# Editing a minibinder against an Actinomycetes antitoxin

The target is an antitoxin from Actinomycetes.

Target sequence: MDTYPITEARNKLGALARQVSAEQKHIALSDRGQTMAVLISPAELEELEYHRAAAEYLARKARGETGPAVPHDEARRRVLGEAS

Starting binder: SETVLAIKIAKKFKKLSKKKRKKFMEKVEKFIEKKAKKLGKSIEDMSYELDVGGEGNGMPAVMLLLMLLSVVFDEEELKEILDDINEIAEED

The two are predicted to dock like this:
Amino acid sequence: MDTYPITEARNKLGALARQVSAEQKHIALSDRGQTMAVLISPAELEELEYHRAAAEYLARKARGETGPAVPHDEARRRVLGEAS
Amino acid sequence: SETVLAIKIAKKFKKLSKKKRKKFMEKVEKFIEKKAKKLGKSIEDMSYELDVGGEGNGMPAVMLLLMLLSVVFDEEELKEILDDINEIAEED
């Protein structure tokens, strides 16, 4: 993982952002030798959010906390974005 | 794993047009019909614990699809469904 001091990153932030987006790399920003943040692409952030949502759902399901069952017709309408 | 496959399908679904999303759901429903038949039910009698939280439409459609796929299908079925959505995505 490439690491840049924050002061250096400031001067080339546009180039670093484009690199992260195009190559889906992680770029660490450091201050006095401590990593303070990591740049990730929007696509990778979305991927992480899907995994987190799935994990949180499975945990709630294991605890019996998923609420009442949804009929198929309603599930279909919501997935397709159709009005009730 | 099943989660990885379900996420791949959900990501492709997000990129589909409305027409292709409907076509994809029709293919998914054919798999559900087979499962319902084994339970002595029609698809209209199926229901799912999808954790919609009681809110109206707070969950994006893609996340709802992800939950549906995760609840209903095993890995082998998800592989077939992934092939179906890839085929639909490549249509003109």
């Amino acid at each position: 993982m490439d690491t840049y001091p924050i002061t250096e990153a400031r001067n080339k932030l546009g180039a670093l952002a484009r690199q992260v987006s195009a190559e889906q790399k992680h770029i660490a920003l450091s201050d006095r030798g401590q990593t303070m943040a990591v740049l990730i692409s929007p696509a990778e952030l979305e991927e992480l959010e899907y995994h987190r949502a799935a994990a949180e759902y499975l945990a709630r399901k294991a605890r019996g906390e998923t609420g009442p069952a949804v009929p198929h017709d309603e599930a279909r309408r919501r997935v397709l974005g159709e009005a009730s | 794993s099943e989660t990885v496959l379900a996420i791949k399908i959900a990501k492709k679904f997000k990129k589909l047009s409305k027409k292709k999303r409907k076509k994809f759901m029709e293919k998914v429903e054919k798999f559900i019909e087979k499962k319902a038949k084994k339970l002595g039910k029609s698809i209209e009698d199926m229901s799912y614990e999808l954790d919609v939280g009681g809110e109206g439409n707070g969950m994006p459609a893609v996340m709802l699809l992800l939950m549906l796929l995760s609840v209903v299908f095993d890995e082998e079925e998800l592989k077939e469904i992934l092939d179906d959505i890839n085929e639909i995505a490549e249509e003109d």

All structures and binding effects here are computed predictions, not experimental measurements.

## Round 1: I7Y

Which way does affinity move with I7Y?

Prediction: It stays about level.

In the binder's first helix, I7 rests against target Y50 and H51. Tyrosine keeps both and reaches target E47, but binder K11 loses its salt bridge to E47 and its packing on Y50. The changes may cancel out. The starting binder remains the parent sequence, the best design so far.

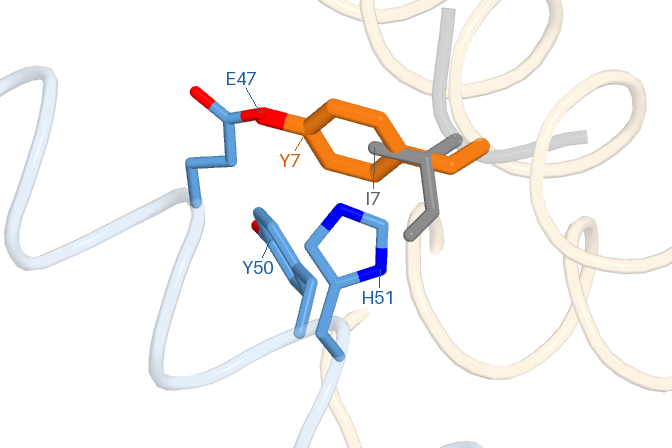
I7Y beside target E47, Y50 and H51, with the old side chain gray, the new one orange and target residues blue. In every panel, a dashed line is a polar contact in that particular model; some don't hold up in repeat predictions, and the text doesn't count them.

## Round 2: I7V and K11R

Should a binder with I7V and K11R be a priority to make?

Prediction: Yes, binding rises.

Valine still covers target Y50 and H51. Arginine keeps lysine's contacts with E47 and Y50, adding a salt bridge to E46 and a hydrogen bond to the A43 backbone. Its broad, charged tip plausibly suits this acidic patch, though neither edit is tested alone. Both enter the parent sequence.

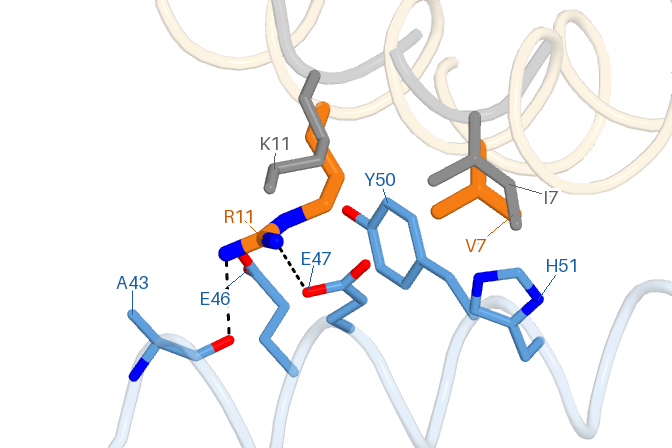
I7V and K11R with target A43, E46, E47, Y50 and H51.

## Round 3: I32P

Would the I32P variant bind less well than the parent sequence?

Prediction: Yes, far less well.

I32, in binder helix 2, only grazes target H72, yet the variant cannot be placed confidently on the target. Proline lacks the backbone NH that a helix needs, so a disrupted fold is the likely cause. The edit is dropped.

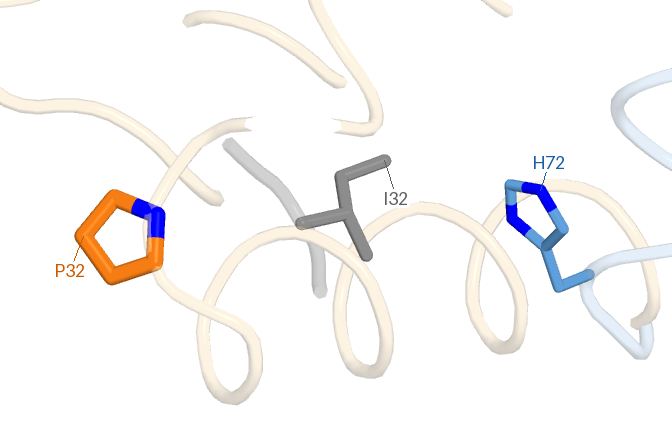
I32P near target H72, with the variant overlaid on the earlier design's pose.

## Round 4: R11M and E49N

Briefly, how do R11M and E49N affect binding?

Prediction: Hardly at all.

Methionine keeps the packing on target E47 and Y50 but gives up arginine's salt bridges and hydrogen bond. In the binder's loop, N49 trades a hydrogen bond to target T66 for one to the G67 backbone. Either the charge at position 11 is dispensable or the loop edit compensates. Neither edit is kept.

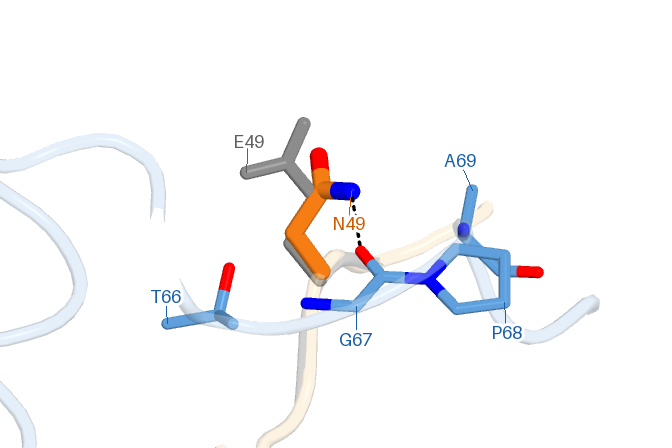
E49N beside target T66, G67, P68 and A69.

## Round 5: L64A and L65Y

What do L64A and L65Y do to binding?

Prediction: They impair it.

These leucines in binder helix 3 lie against target R78 and V79, respectively. A64 only brushes V79, and Y65 makes no lasting target contact. Lost nonpolar packing could explain the decline, although the blame cannot be divided. Both leucines stay.

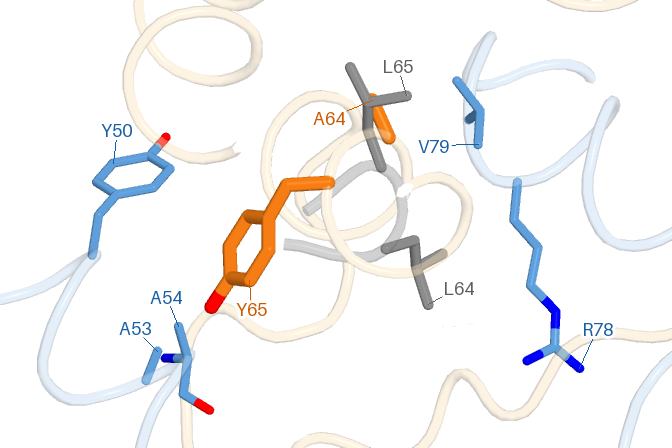
L64A and L65Y with target Y50, A53, A54, R78 and V79.

## Round 6: L64E

Does L64E help or hurt binding?

Prediction: It hurts.

Where leucine packs on target R78, glutamate adds a salt bridge and also touches V79. Binder V4, E49 and D51, however, lose packing elsewhere. The ion pair may not repay the cost of stripping water from a charge in a spot suited to leucine. L64 stays.

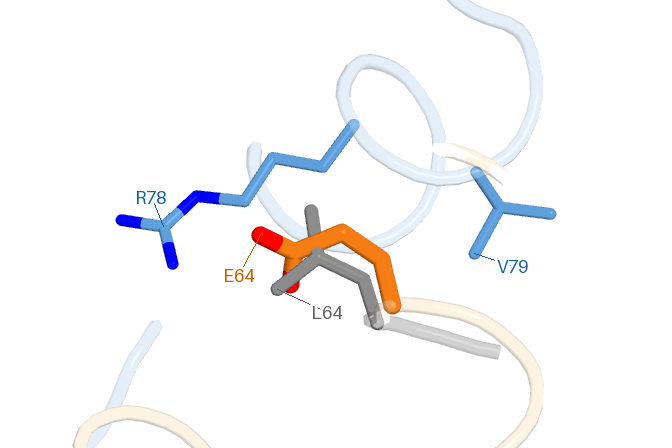
L64E next to target R78 and V79.

## Round 7: F13L and S47A

Where do F13L and S47A take affinity?

Prediction: Sharply downward.

F13, in binder helix 1, packs on target V79, while loop residue S47 skims the target from A69 to H72. The variant has no reliable bound arrangement. Losing the aromatic ring or the serine hydroxyl could unsettle the binder, but the pair cannot be separated. Both edits are discarded.

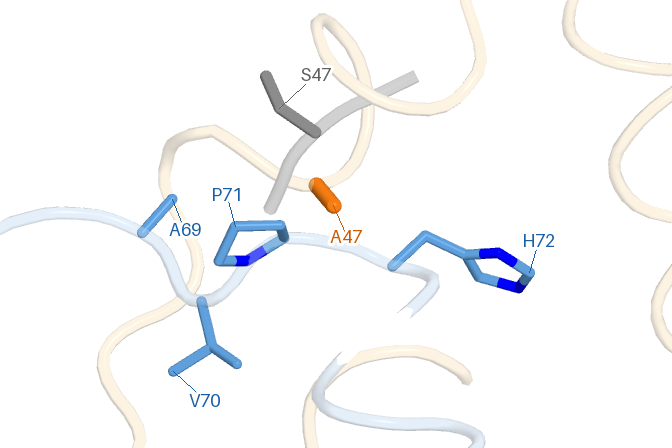
S47A alongside target A69, V70, P71 and H72.

## Round 8: A10W

Does A10W deserve priority?

Prediction: No, binding falls steeply.

The small A10 of binder helix 1 tucks against target Y50. Tryptophan meets E46 instead, and neighboring binder R11 loses its salt bridge to E46 and its hydrogen bond to A43. The large ring probably crowds a close fit. Alanine stays.

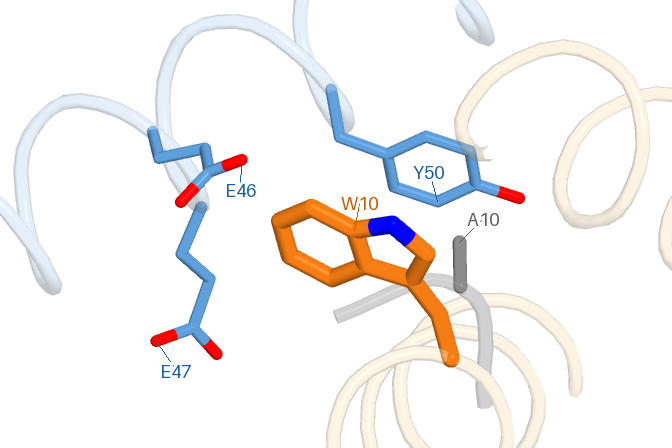
A10W with target E46, E47 and Y50.

## Round 9: A61I and V71I

Would A61I with V71I bind less well than the parent sequence?

Prediction: Yes, less well.

Both edits enlarge side chains in binder helix 3. I61 adds target G81 to its contact with V79, and I71 adds target Y57 to K61. Meanwhile, binder A10 loses Y50, and binder D51 loses its packing on R60 and backbone bond to T66. Extra bulk may shift the binder's seating. Neither edit is kept.

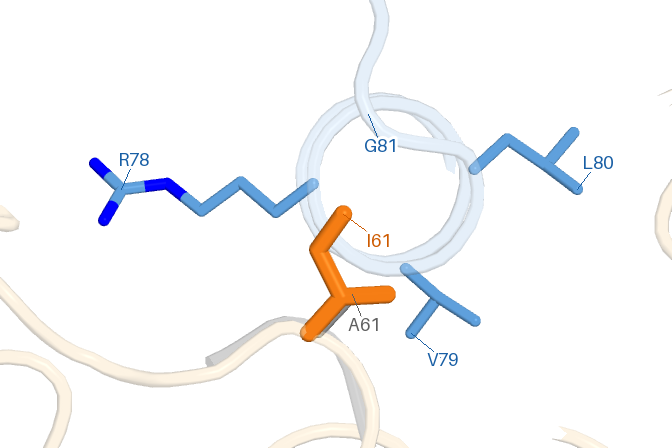
A61I near target R78, V79, L80 and G81.

## Round 10: V4N

In short, what is V4N's effect on binding?

Prediction: Essentially none.

Near the start of binder helix 1, packing on target H51 gives way to a hydrogen bond with it. Histidine can accommodate either kind of partner, which may explain the even trade. The parent sequence keeps V4.

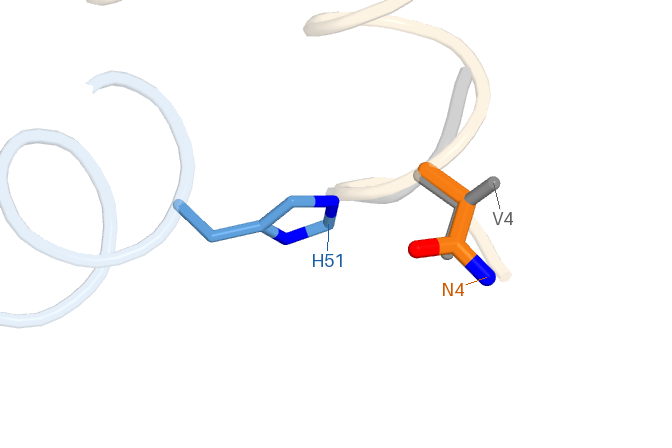
V4N beside target H51.

## Round 11: V62P

What does V62P do to binding?

Prediction: It enhances it.

Proline packs on target Y50, as valine does. Next door, binder M63 gains target A53 and L64 gains V79, though V4 and M25 lose some packing. Early in helix 3, proline may stiffen the backbone without breaking essential hydrogen bonds. V62P joins the parent sequence.

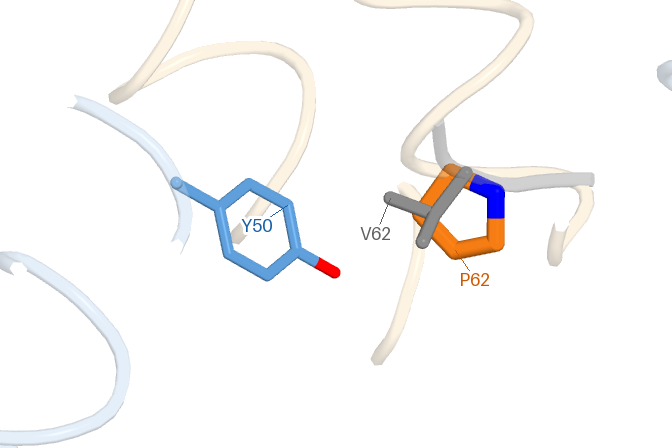
V62P against target Y50.

## Round 12: V52P

Is V52P a help or a hindrance to binding?

Prediction: Neither.

V52, in the binder's loop, has only a glancing contact with target V70 and R78. Proline packs on both, but adjacent binder D51 loses its packing on R60 and backbone bond to T66. Gain and loss seem to balance, and V52 stays.

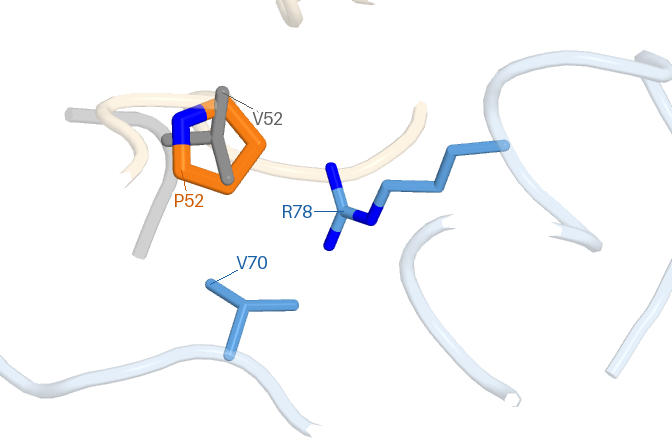
V52P with target V70 and R78.

## Round 13: M25R

In which direction does M25R move affinity?

Prediction: Downward.

M25, in binder helix 2, lies on target L80. Arginine keeps that contact and reaches G81, but binder F13, K22 and E29 lose packing on V79, L80 and H72, respectively. A positive charge may fit poorly on this greasy patch near target R76. Methionine is retained.

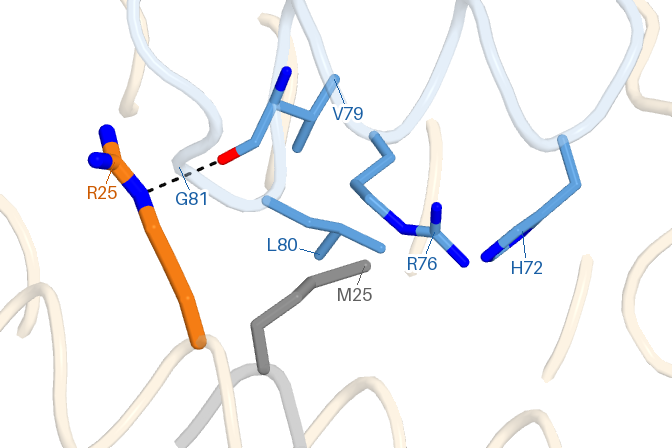
M25R with target H72, R76, V79, L80 and G81.

## Round 14: S70L

Should S70L be prioritized?

Prediction: Yes, binding strengthens.

S70, in binder helix 3, scarcely reaches target L58. Leucine packs against A54, Y57 and L58, apparently covering a hydrophobic surface that the small, polar serine leaves open. S70L enters the parent sequence.

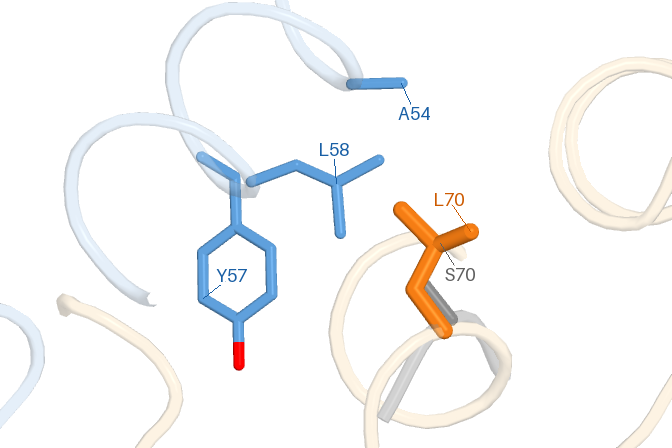
S70L against target A54, Y57 and L58.

## Round 15: K14N

Would the K14N variant bind less well than the parent sequence?

Prediction: No, about as well.

K14, in binder helix 1, forms a salt bridge with target E46. The shorter, neutral asparagine only grazes E46 and Y50. Binder R11 also pairs with E46, perhaps making the lysine redundant. The edit is not carried forward.

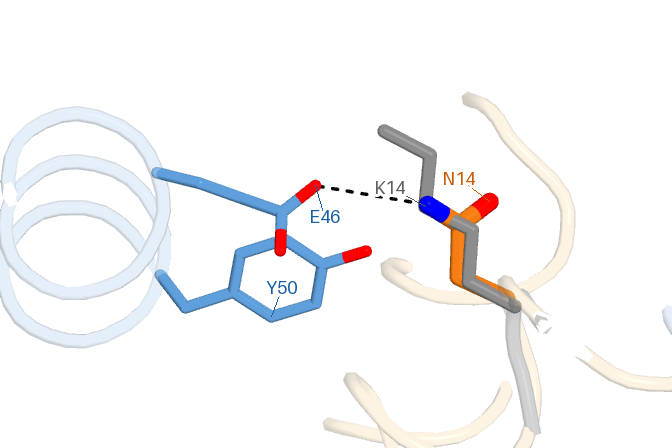
K14N near target E46 and Y50.

## Round 16: E29N

Briefly, what does E29N mean for binding?

Prediction: Little change.

In binder helix 2, asparagine keeps glutamate's hydrogen bond to target H72 but loses the packing there and the salt bridge to R76. Binder K22 no longer sits near the like-charged R76, and M25 regains V79, possibly offsetting the loss. E29 stays.

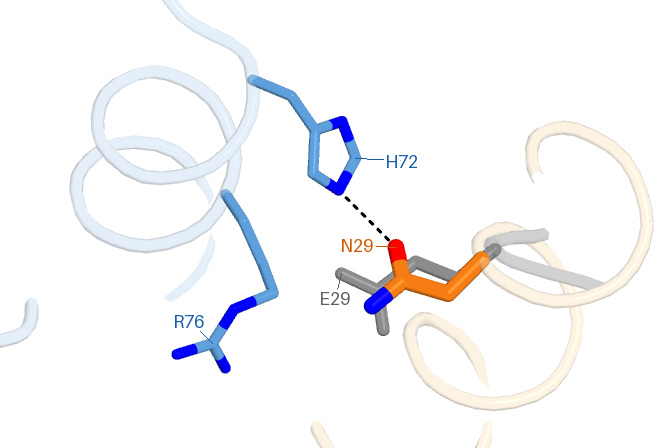
E29N beside target H72 and R76.

## The final design

The best design carries I7V, K11R, V62P and S70L. It has a confidently modelled interface and is predicted to bind far better than the starting binder.

Final binder: SETVLAVKIARKFKKLSKKKRKKFMEKVEKFIEKKAKKLGKSIEDMSYELDVGGEGNGMPAPMLLLMLLLVVFDEEELKEILDDINEIAEED

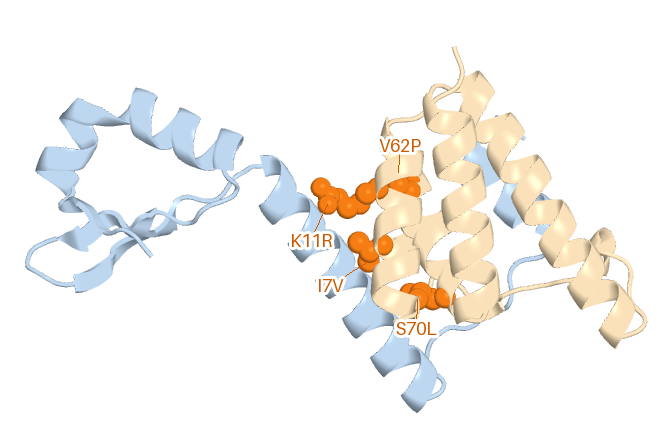
The final complex, with the target pale blue, the binder pale orange and the changed side chains as orange spheres.

## What this target wants from a binder

The predictions favor close-fitting nonpolar side chains along the target's helical face from Y50 to L58. Binder V7, A10, P62, M63 and L66 surround Y50, with position 10 best kept small. Binder M67 and L70 cover Y57, and leucine does better than serine at 70.

The target's R78 to L80 stretch also favors nonpolar partners: binder F13, M25, A61 and L64. Between these patches, the binder's loop supplies backbone hydrogen bonds from M46, Y48 and D51 to target H72, V70 and T66.

Salt bridges look more negotiable. Binder R11 complements target E46 and E47, but variants without the charge at 11, 14 or 29 are predicted to bind about as well.

The predictions argue against proline at binder position 32, a bulky ring at 10, arginine at 25 and glutamate at 64. They also disfavor the pairs F13L with S47A, L64A with L65Y, and A61I with V71I, without showing which member is responsible.